A tryptophan in the C-terminal loop stood out on the target, a type II toxin-antitoxin system VapC family toxin from Novosphingobium naphthalenivorans: several side chains of the starting nanobody gathered around it.

Target: EEQLFLSVVSLAELRHGIERLDDGGRKAALDVWLTEQLAPRFEERLLLVDPGTADQWGRVVARTQSAGRPMGAMDAFLAAHALQHQLTLVTRNVSDFEAAGVRLFNPWTEGKQS

Starting nanobody: QVQLVESGGGLVQAGGSLRLSCAASGRGSSTYDMGWFRQAPGKEREIVGAIAPLDGSTYYADSVRGRVTISRDYAQNTVYLQMNSLKPEDTAVYYCAAWPPGRVYLVRPGANLYYWGQGTQVTVSS

Computed backbone of the complex, before any changes:
């Protein structure tokens, strides 16, 4: 657990996803989960966008564009956080991030532990 | 810590069906991706299918596509694997697994992110 970090960008995407749901029990449960369980748990391990993030963001966008693999702004911020803090990005969509130069972990293919 | 308890395995005739259950408990377990892996004798462990808790999206390996359905009961925090039209090659130990959802977490290099159940045997006789 202490090896997990949360990007403020992920919080934004989670809030956006929750707000798009129809009103009902699932939306309410996810709202409670986000505000009462997730965000407070990561107070010390929440990654904010700061000048170091901005610097890495610019480098990522330039690198991916030069590689012919342009990356959306939100994905570039996730990649920037991973580079800035020397962390691994957990994603099923490794190809979306290949040109960004970040460490990637795809749990859907790397579960071959003995 | 997340704990996973599987049930529902057993012996079944070819063409039959089984439903596996995996109850999850522990801090944060309701937000982790969950899925099923299997390991046949002499083979590497392989994914069978998975479900992402936040949007309900699912994935199925080609070897089982069209024959299995994965679902989640959020109230009971339980994931089900319904297997139909079972074949002898489906014989394996089936493991429930949980791991951090993509695009929510970043992790230190080398972290072991998987939680595993102890496995349940599925045997399909001809």
């Amino acid at each position: 657990e202490e090896q997990l970090f949360l990007s403020v960008v992920s919080l934004a995407e989670l809030r956006h996803g929750i707000e798009r749901l129809d009103d009902g029990g699932r939306k309410a449960a996810l709202d409670v989960w986000l505000t009462e369980q997730l965000a407070p748990r990561f107070e010390e391990r929440l990654l904010l966008v700061d000048p170091g993030t901005a610097d890495q963001w610019g480098r990522v966008v330039a690198r991916t564009q030069s590689a012919g693999r342009p990356m959306g702004a939100m994905d570039a911020f996730l990649a920037a956080h991973a580079l800035q803090h020397q962390l691994t990005l957990v994603t099923r969509n490794v190809s979306d991030f290949e040109a960004a130069g970040v460490r990637l972990f795809n749990p859907w293919t790397e579960g071959k532990q003995s | 810590q997340v704990q996973l308890v599987e049930s529902g395995g057993g012996l079944v005739q070819a063409g039959g069906s089984l439903r596996l259950s995996c109850a999850a408990s522990g801090r944060g377990s309701s937000t982790y991706d969950m899925g099923w892996f299997r390991q046949a004798p002499g083979k590497e462990r392989e994914i069978v299918g998975a479900i992402a808790p936040l949007d309900g999206s699912t994935y199925y390996a080609d070897s089982v596509r069209g024959r299995v359905t994965i679902s989640r009961d959020y109230a009971q925090n339980t994931v089900y694997l319904q297997m139909n039209s079972l074949k002898p090659e489906d014989t394996a130990v089936y493991y429930c697994a949980a791991w951090p959802p993509g695009r929510v977490y970043l992790v230190r290099p080398g972290a072991n992110l998987y939680y595993w159940g102890q496995g349940t045997q599925v045997t399909v006789s001809s």

All structures and effects on binding came from computation rather than experiment. Numbering ran sequentially along each chain, not by an antibody scheme, and residues not marked as the target's belonged to the nanobody.

## Candidate 1

Swapping aspartate 33 to glutamine and valine 104 to leucine was predicted to be neutral. In CDR1, Gln33 still lay against target Trp108. In CDR3, Leu104 kept target Leu14, reached target Leu6 and made a backbone hydrogen bond to target Ser10, without evident benefit.

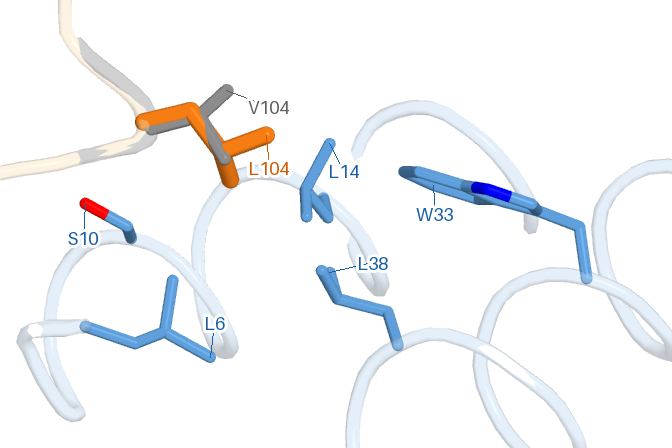
Valine 104 (gray) to leucine (orange), with target Leu6, Ser10 and Leu14 (blue). Here and below, any dashes link polar atoms that lie close in one sampled model; the text follows the consensus of the predictions, so the two can differ.

## Candidate 2

With glycine 56 to tryptophan and tyrosine 59 to phenylalanine in CDR2, computed binding held steady. Trp56 newly met target Arg26. Phe59 preserved the contact with target Trp108, suggesting that the hydroxyl was dispensable.

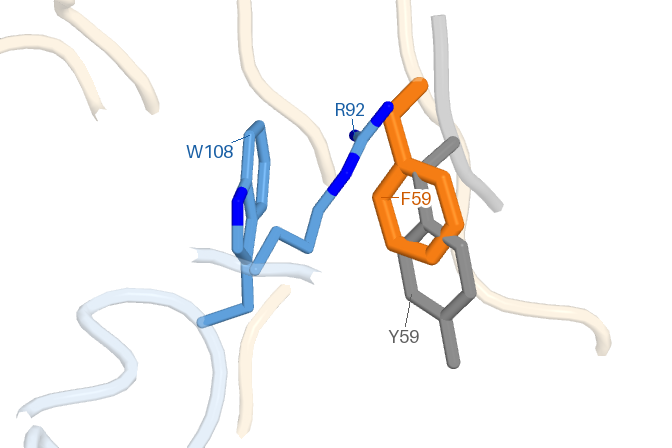
Tyrosine 59 to phenylalanine, with target Arg92 and Trp108.

## Candidate 3

Threonine 31 to isoleucine, tyrosine 59 to leucine and tyrosine 105 to asparagine left the modelled interaction about unchanged. Position 31 moved from target Trp33 to target Leu38 and Phe42, while Leu59 kept target Trp108 and added target Arg92. Asn105 traded packing on target Leu4, Leu38 and Phe42 for a hydrogen bond to the backbone of target Phe5. Ile31 may have compensated by covering that patch.

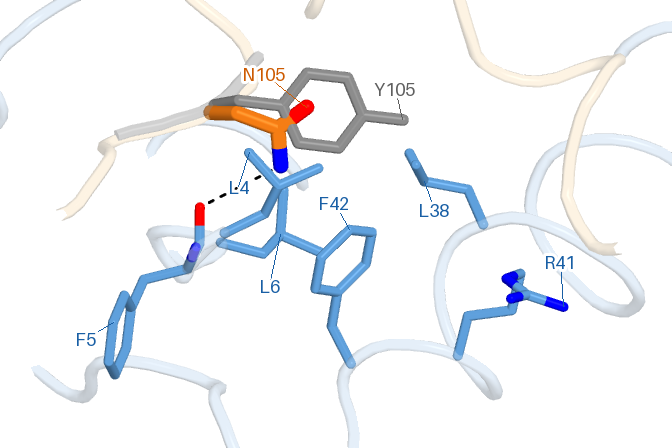
Tyrosine 105 to asparagine, with target Leu4, Phe5, Leu38 and Phe42.

## Candidate 4

Threonine 31 to histidine with proline 101 to leucine matched the running best in silico. His31 left target Trp33 for target Leu38 and Arg41, hydrogen-bonding to the latter. Position 101, previously without a stable contact, took over target Trp33.

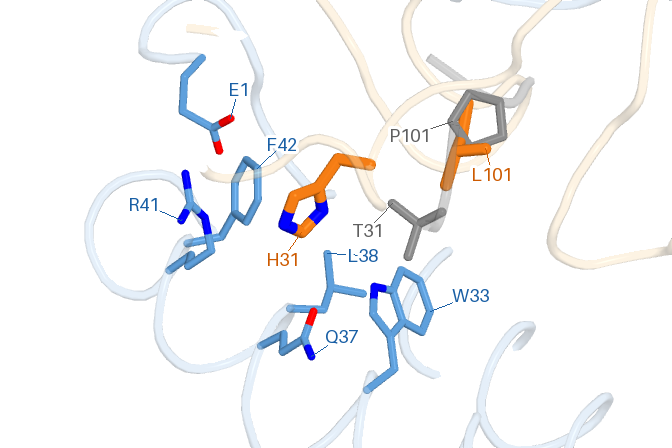
Threonine 31 to histidine and proline 101 to leucine, with target Trp33, Leu38 and Arg41.

## Candidate 5

Valine 104 to threonine, tyrosine 105 to asparagine and leucine 106 to tyrosine were together predicted to be neutral. Thr104 left target Leu14 and hydrogen-bonded to target Ser10. Tyr106 made broader contacts, adding target Leu47, Leu78 and Ala82 among others, which perhaps offset the lost aromatic packing at position 105.

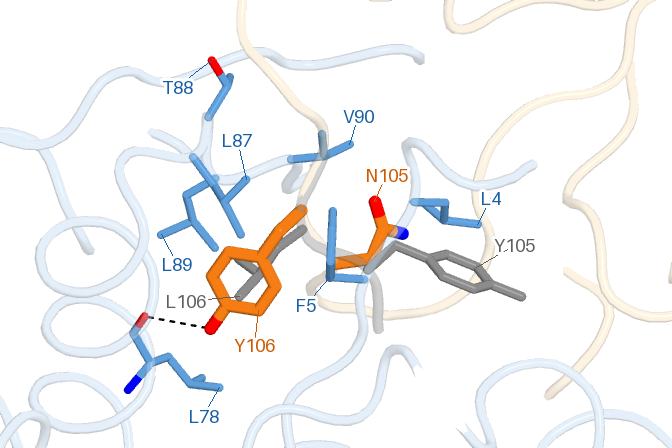
Leucine 106 to tyrosine and tyrosine 105 to asparagine, with target Phe5, Leu78 and Val90.

## Candidate 6

Computed binding stayed level after glycine 102 to threonine and valine 104 to serine. Thr102 turned a glancing approach into packing against target Val90, Thr91, Arg92 and Pro107, whereas the smaller Ser104 only grazed target Leu14. Gain and loss may have cancelled.

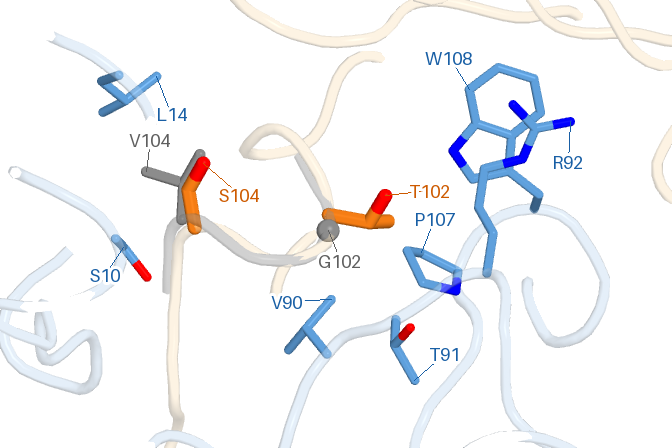
Valine 104 to serine and glycine 102 to threonine, with target Leu14, Val90 and Thr91.

## Candidate 7

Valine 107 to histidine, arginine 108 to tyrosine and alanine 111 to valine were computed to be unfavorable. His107 lost target Leu4 and Val90, while Val111 stayed on target Gln3. Tyr108 reached target Leu87 but gave up the backbone hydrogen bond with target Gln3, possibly loosening CDR3's pairing with the target.

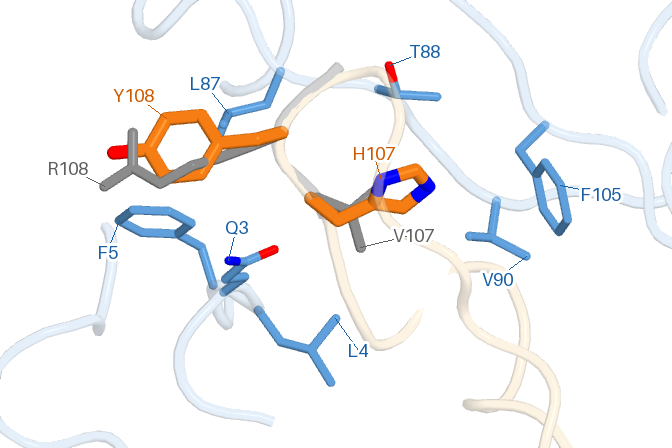
Valine 107 to histidine and arginine 108 to tyrosine, with target Gln3, Phe5 and Thr88.

## Candidate 8

With arginine 27 to lysine, aspartate 33 to phenylalanine and leucine 54 to valine, computed binding went down. Position 27 withdrew from the like-charged target Arg41. Phe33 remained on target Trp108, but Ala50 lost it. Val54 exchanged a backbone hydrogen bond to target Arg26 for packing against target Leu30 and Trp33. The contacts singled out no cause.

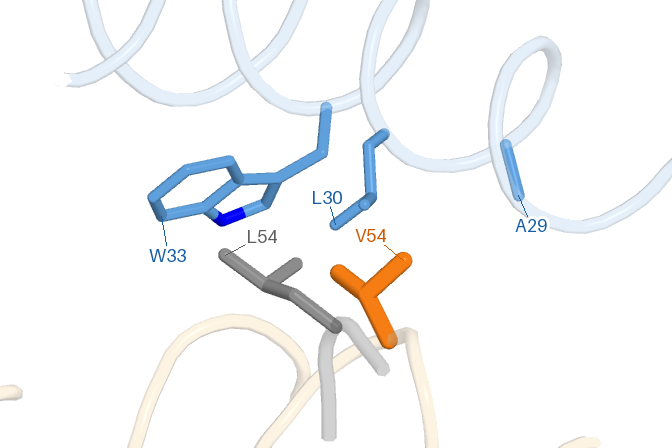
Leucine 54 to valine, the old binder overlaid on the new pose, with target Leu30 and Trp33.

## Candidate 9

Glycine 56 to methionine plus arginine 108 to glycine was predicted to be neutral. Met56 merely brushed target Arg26. Gly108 lost the packing on target Gln3 and Phe5 but retained the backbone hydrogen bond, which therefore seemed more important than the side chain.

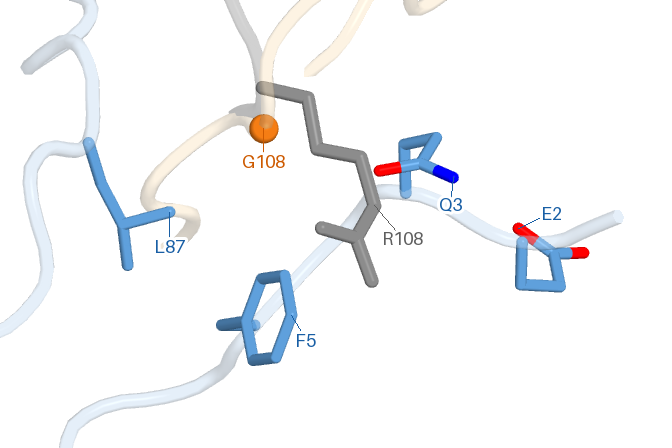
Arginine 108 to glycine, with target Gln3 and Phe5.

## Candidate 10

The candidate carrying alanine 50 to phenylalanine, aspartate 55 to asparagine and arginine 103 to tryptophan underperformed in silico. Phe50 added target Arg92, and Asn55 gained a backbone hydrogen bond to target Arg26. Trp103 met target Leu14 but lacked arginine's salt bridges to target Glu13 and Asp75. Trp99 lost target Trp108, so crowding by the new rings was possible, though no swap was isolated.

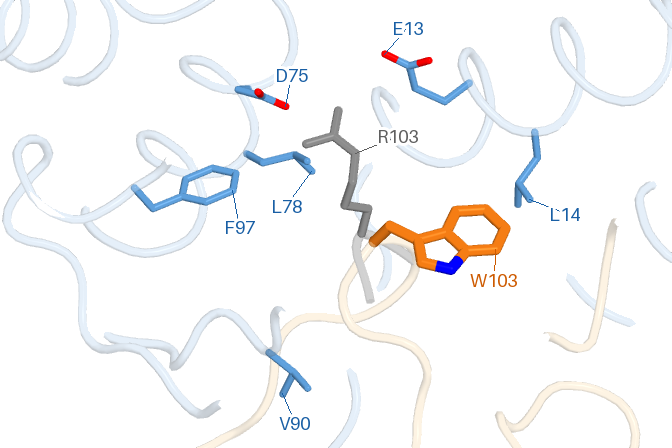
Arginine 103 to tryptophan, with target Glu13, Leu14 and Asp75.

## Candidate 11

After arginine 27 to glutamate, arginine 108 to tyrosine and tyrosine 114 to threonine, the modelled interaction got weaker. Glu27 formed no salt bridge with target Arg41, and Tyr108 again lacked the backbone bond to target Gln3. Thr114 lost all of tyrosine's contacts with target Phe105, Pro107 and Gly111. Either CDR3 loss could have contributed.

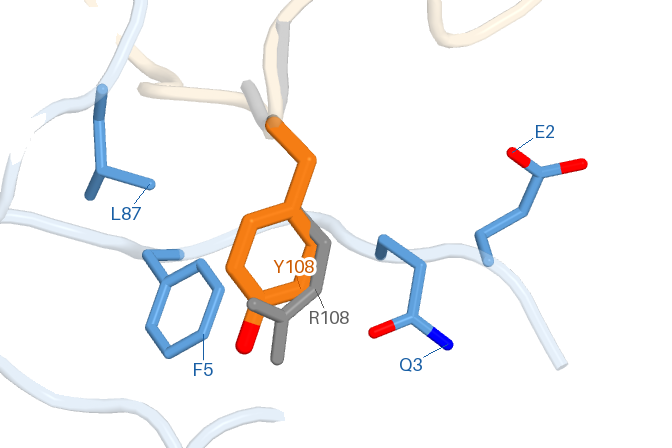
Arginine 108 to tyrosine, with target Gln3, Phe5 and Leu87.

## Candidate 12

Serine 30 to aspartate, arginine 103 to glutamine and valine 104 to leucine left computed binding much the same. Asp30 found no lasting partner, and Leu104 behaved as in candidate 1. Gln103 replaced the salt bridges with a hydrogen bond to target Thr91 and packing on target Phe97, suggesting that positive charge was unnecessary there.

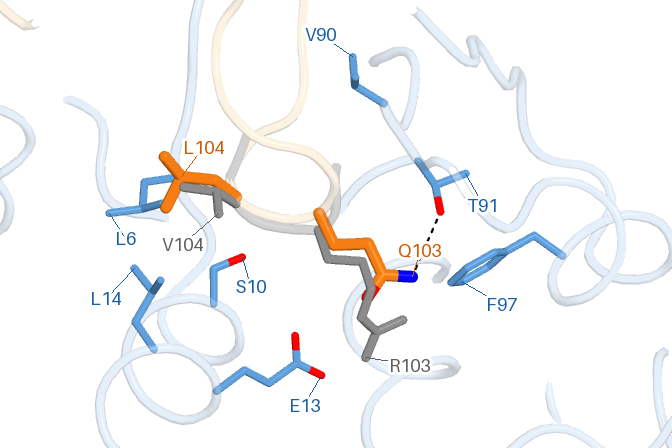
Arginine 103 to glutamine and valine 104 to leucine, with target Leu14, Thr91 and Phe97.

## Candidate 13

Tyrosine 105 to aspartate with leucine 106 to tryptophan was predicted to be strongly deleterious. Asp105 abandoned target Leu4, Leu38 and Phe42, while Trp106 packed widely but lost target His81. Asparagine and tyrosine had been tolerated at these positions in candidate 5, so a charge near nonpolar surface, an oversized ring, or both were plausible causes.

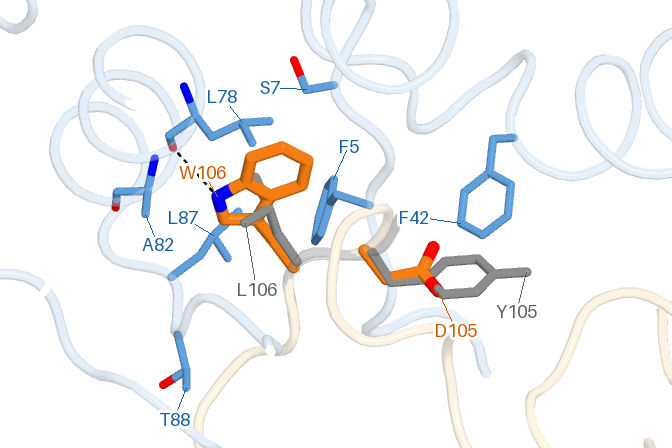
Leucine 106 to tryptophan and tyrosine 105 to aspartate, with target Phe5, Phe42 and Leu78.

## Candidate 14

With arginine 103 to isoleucine and leucine 113 to isoleucine, computed binding went up, and this candidate replaced the start as the running best. Ile103 exchanged the salt bridges for nonpolar contact with target Leu14 and Leu38, as Val104 shifted to target Leu78. Ile113 kept target Phe105 and added target Pro107. Hydrophobic repacking may have helped, as may Arg27 leaving target Arg41, but neither swap was tested alone.

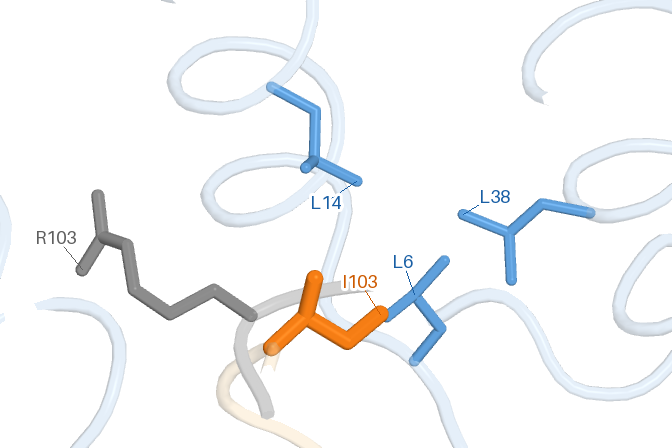
Arginine 103 to isoleucine, the old binder overlaid on the new pose, with target Leu6, Leu14 and Leu38.

## Candidate 15

Adding alanine 52 to serine and proline 53 to alanine was computed to be favorable, and both CDR2 swaps were carried forward. Local contacts did not explain this: position 52 still touched target Trp108, and position 53 still had no stable partner. Elsewhere, Glu44 regained a salt bridge with target Lys112, and the Ala111 backbone hydrogen-bonded to target Ser114.

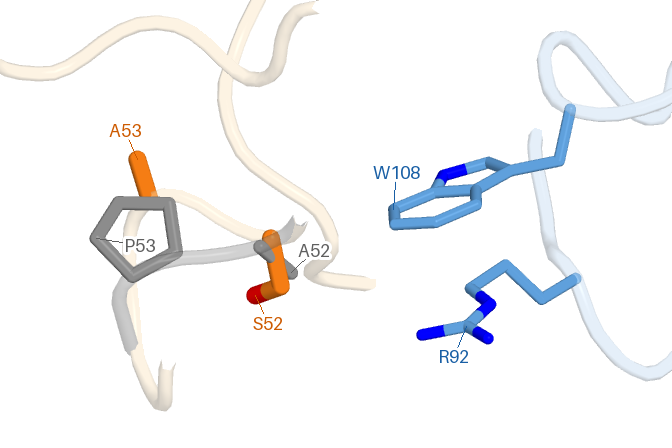
Alanine 52 to serine and proline 53 to alanine, with target Arg92 and Trp108.

## Candidate 16

Serine 30 to glycine, proline 100 to phenylalanine and isoleucine 103 to serine together outperformed the running best in silico and were kept. Position 30 remained unengaged, and Ser103 gave up target Leu14. Whereas proline had touched only target Leu4, Phe100 also reached target Leu6, Leu38 and Phe42. Filling this hydrophobic patch was a plausible explanation, although the three effects were not separated.

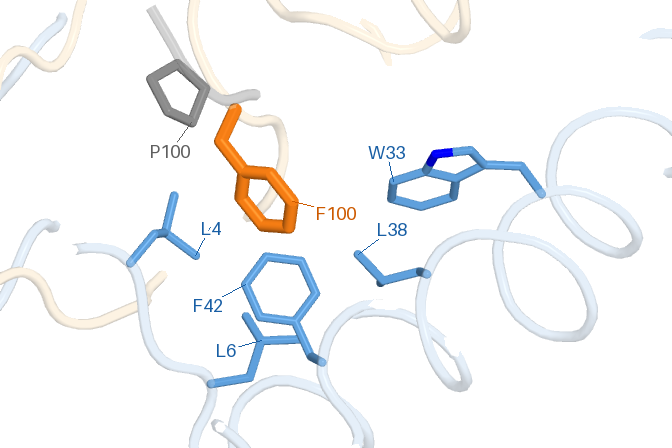
Proline 100 to phenylalanine, with target Leu4, Leu6, Leu38 and Phe42.

## Final design

Candidate 16 was the overall best, with predicted binding far above the start and a confidently modelled interface. It carried Gly30, Ser52, Ala53, Phe100, Ser103 and Ile113.

Final nanobody: QVQLVESGGGLVQAGGSLRLSCAASGRGSGTYDMGWFRQAPGKEREIVGAISALDGSTYYADSVRGRVTISRDYAQNTVYLQMNSLKPEDTAVYYCAAWFPGSVYLVRPGANIYYWGQGTQVTVSS

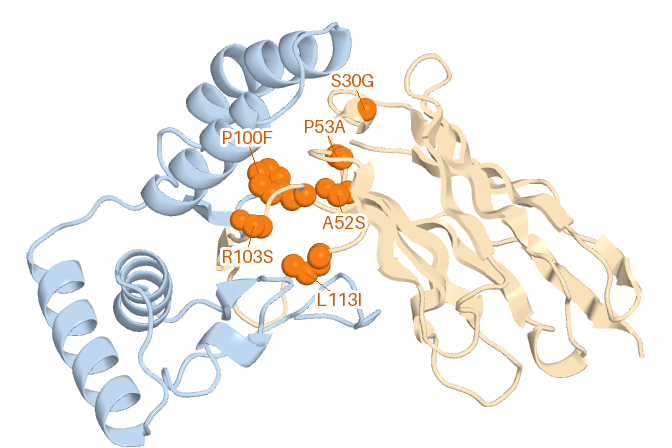
The final complex, with the target pale blue, the nanobody pale orange and side chains differing from the start as orange spheres.

## What the predictions favored

The predictions favored a CDR3 whose backbone at positions 105 to 108 paired with target Val90, Phe5, Thr88 and Gln3, flanked by nonpolar side chains. These included an aromatic ring at 100 against target Leu4, Leu6, Leu38 and Phe42, and aliphatic residues at 104, 106 and 107. Asp33, Ile47, Ala50, Ser52, Tyr59 and Trp99 surrounded target Trp108, while Ile113 and Tyr114 covered target Phe105. Position 103 needed neither charge nor bulk.

The choices to avoid, each seen only in combination, were chiefly aspartate at 105 with tryptophan at 106. Less severe predicted losses accompanied large rings at 33, 50 or 103, histidine at 107, tyrosine at 108 with its broken backbone pairing, and removal of the aromatic side chain at 114.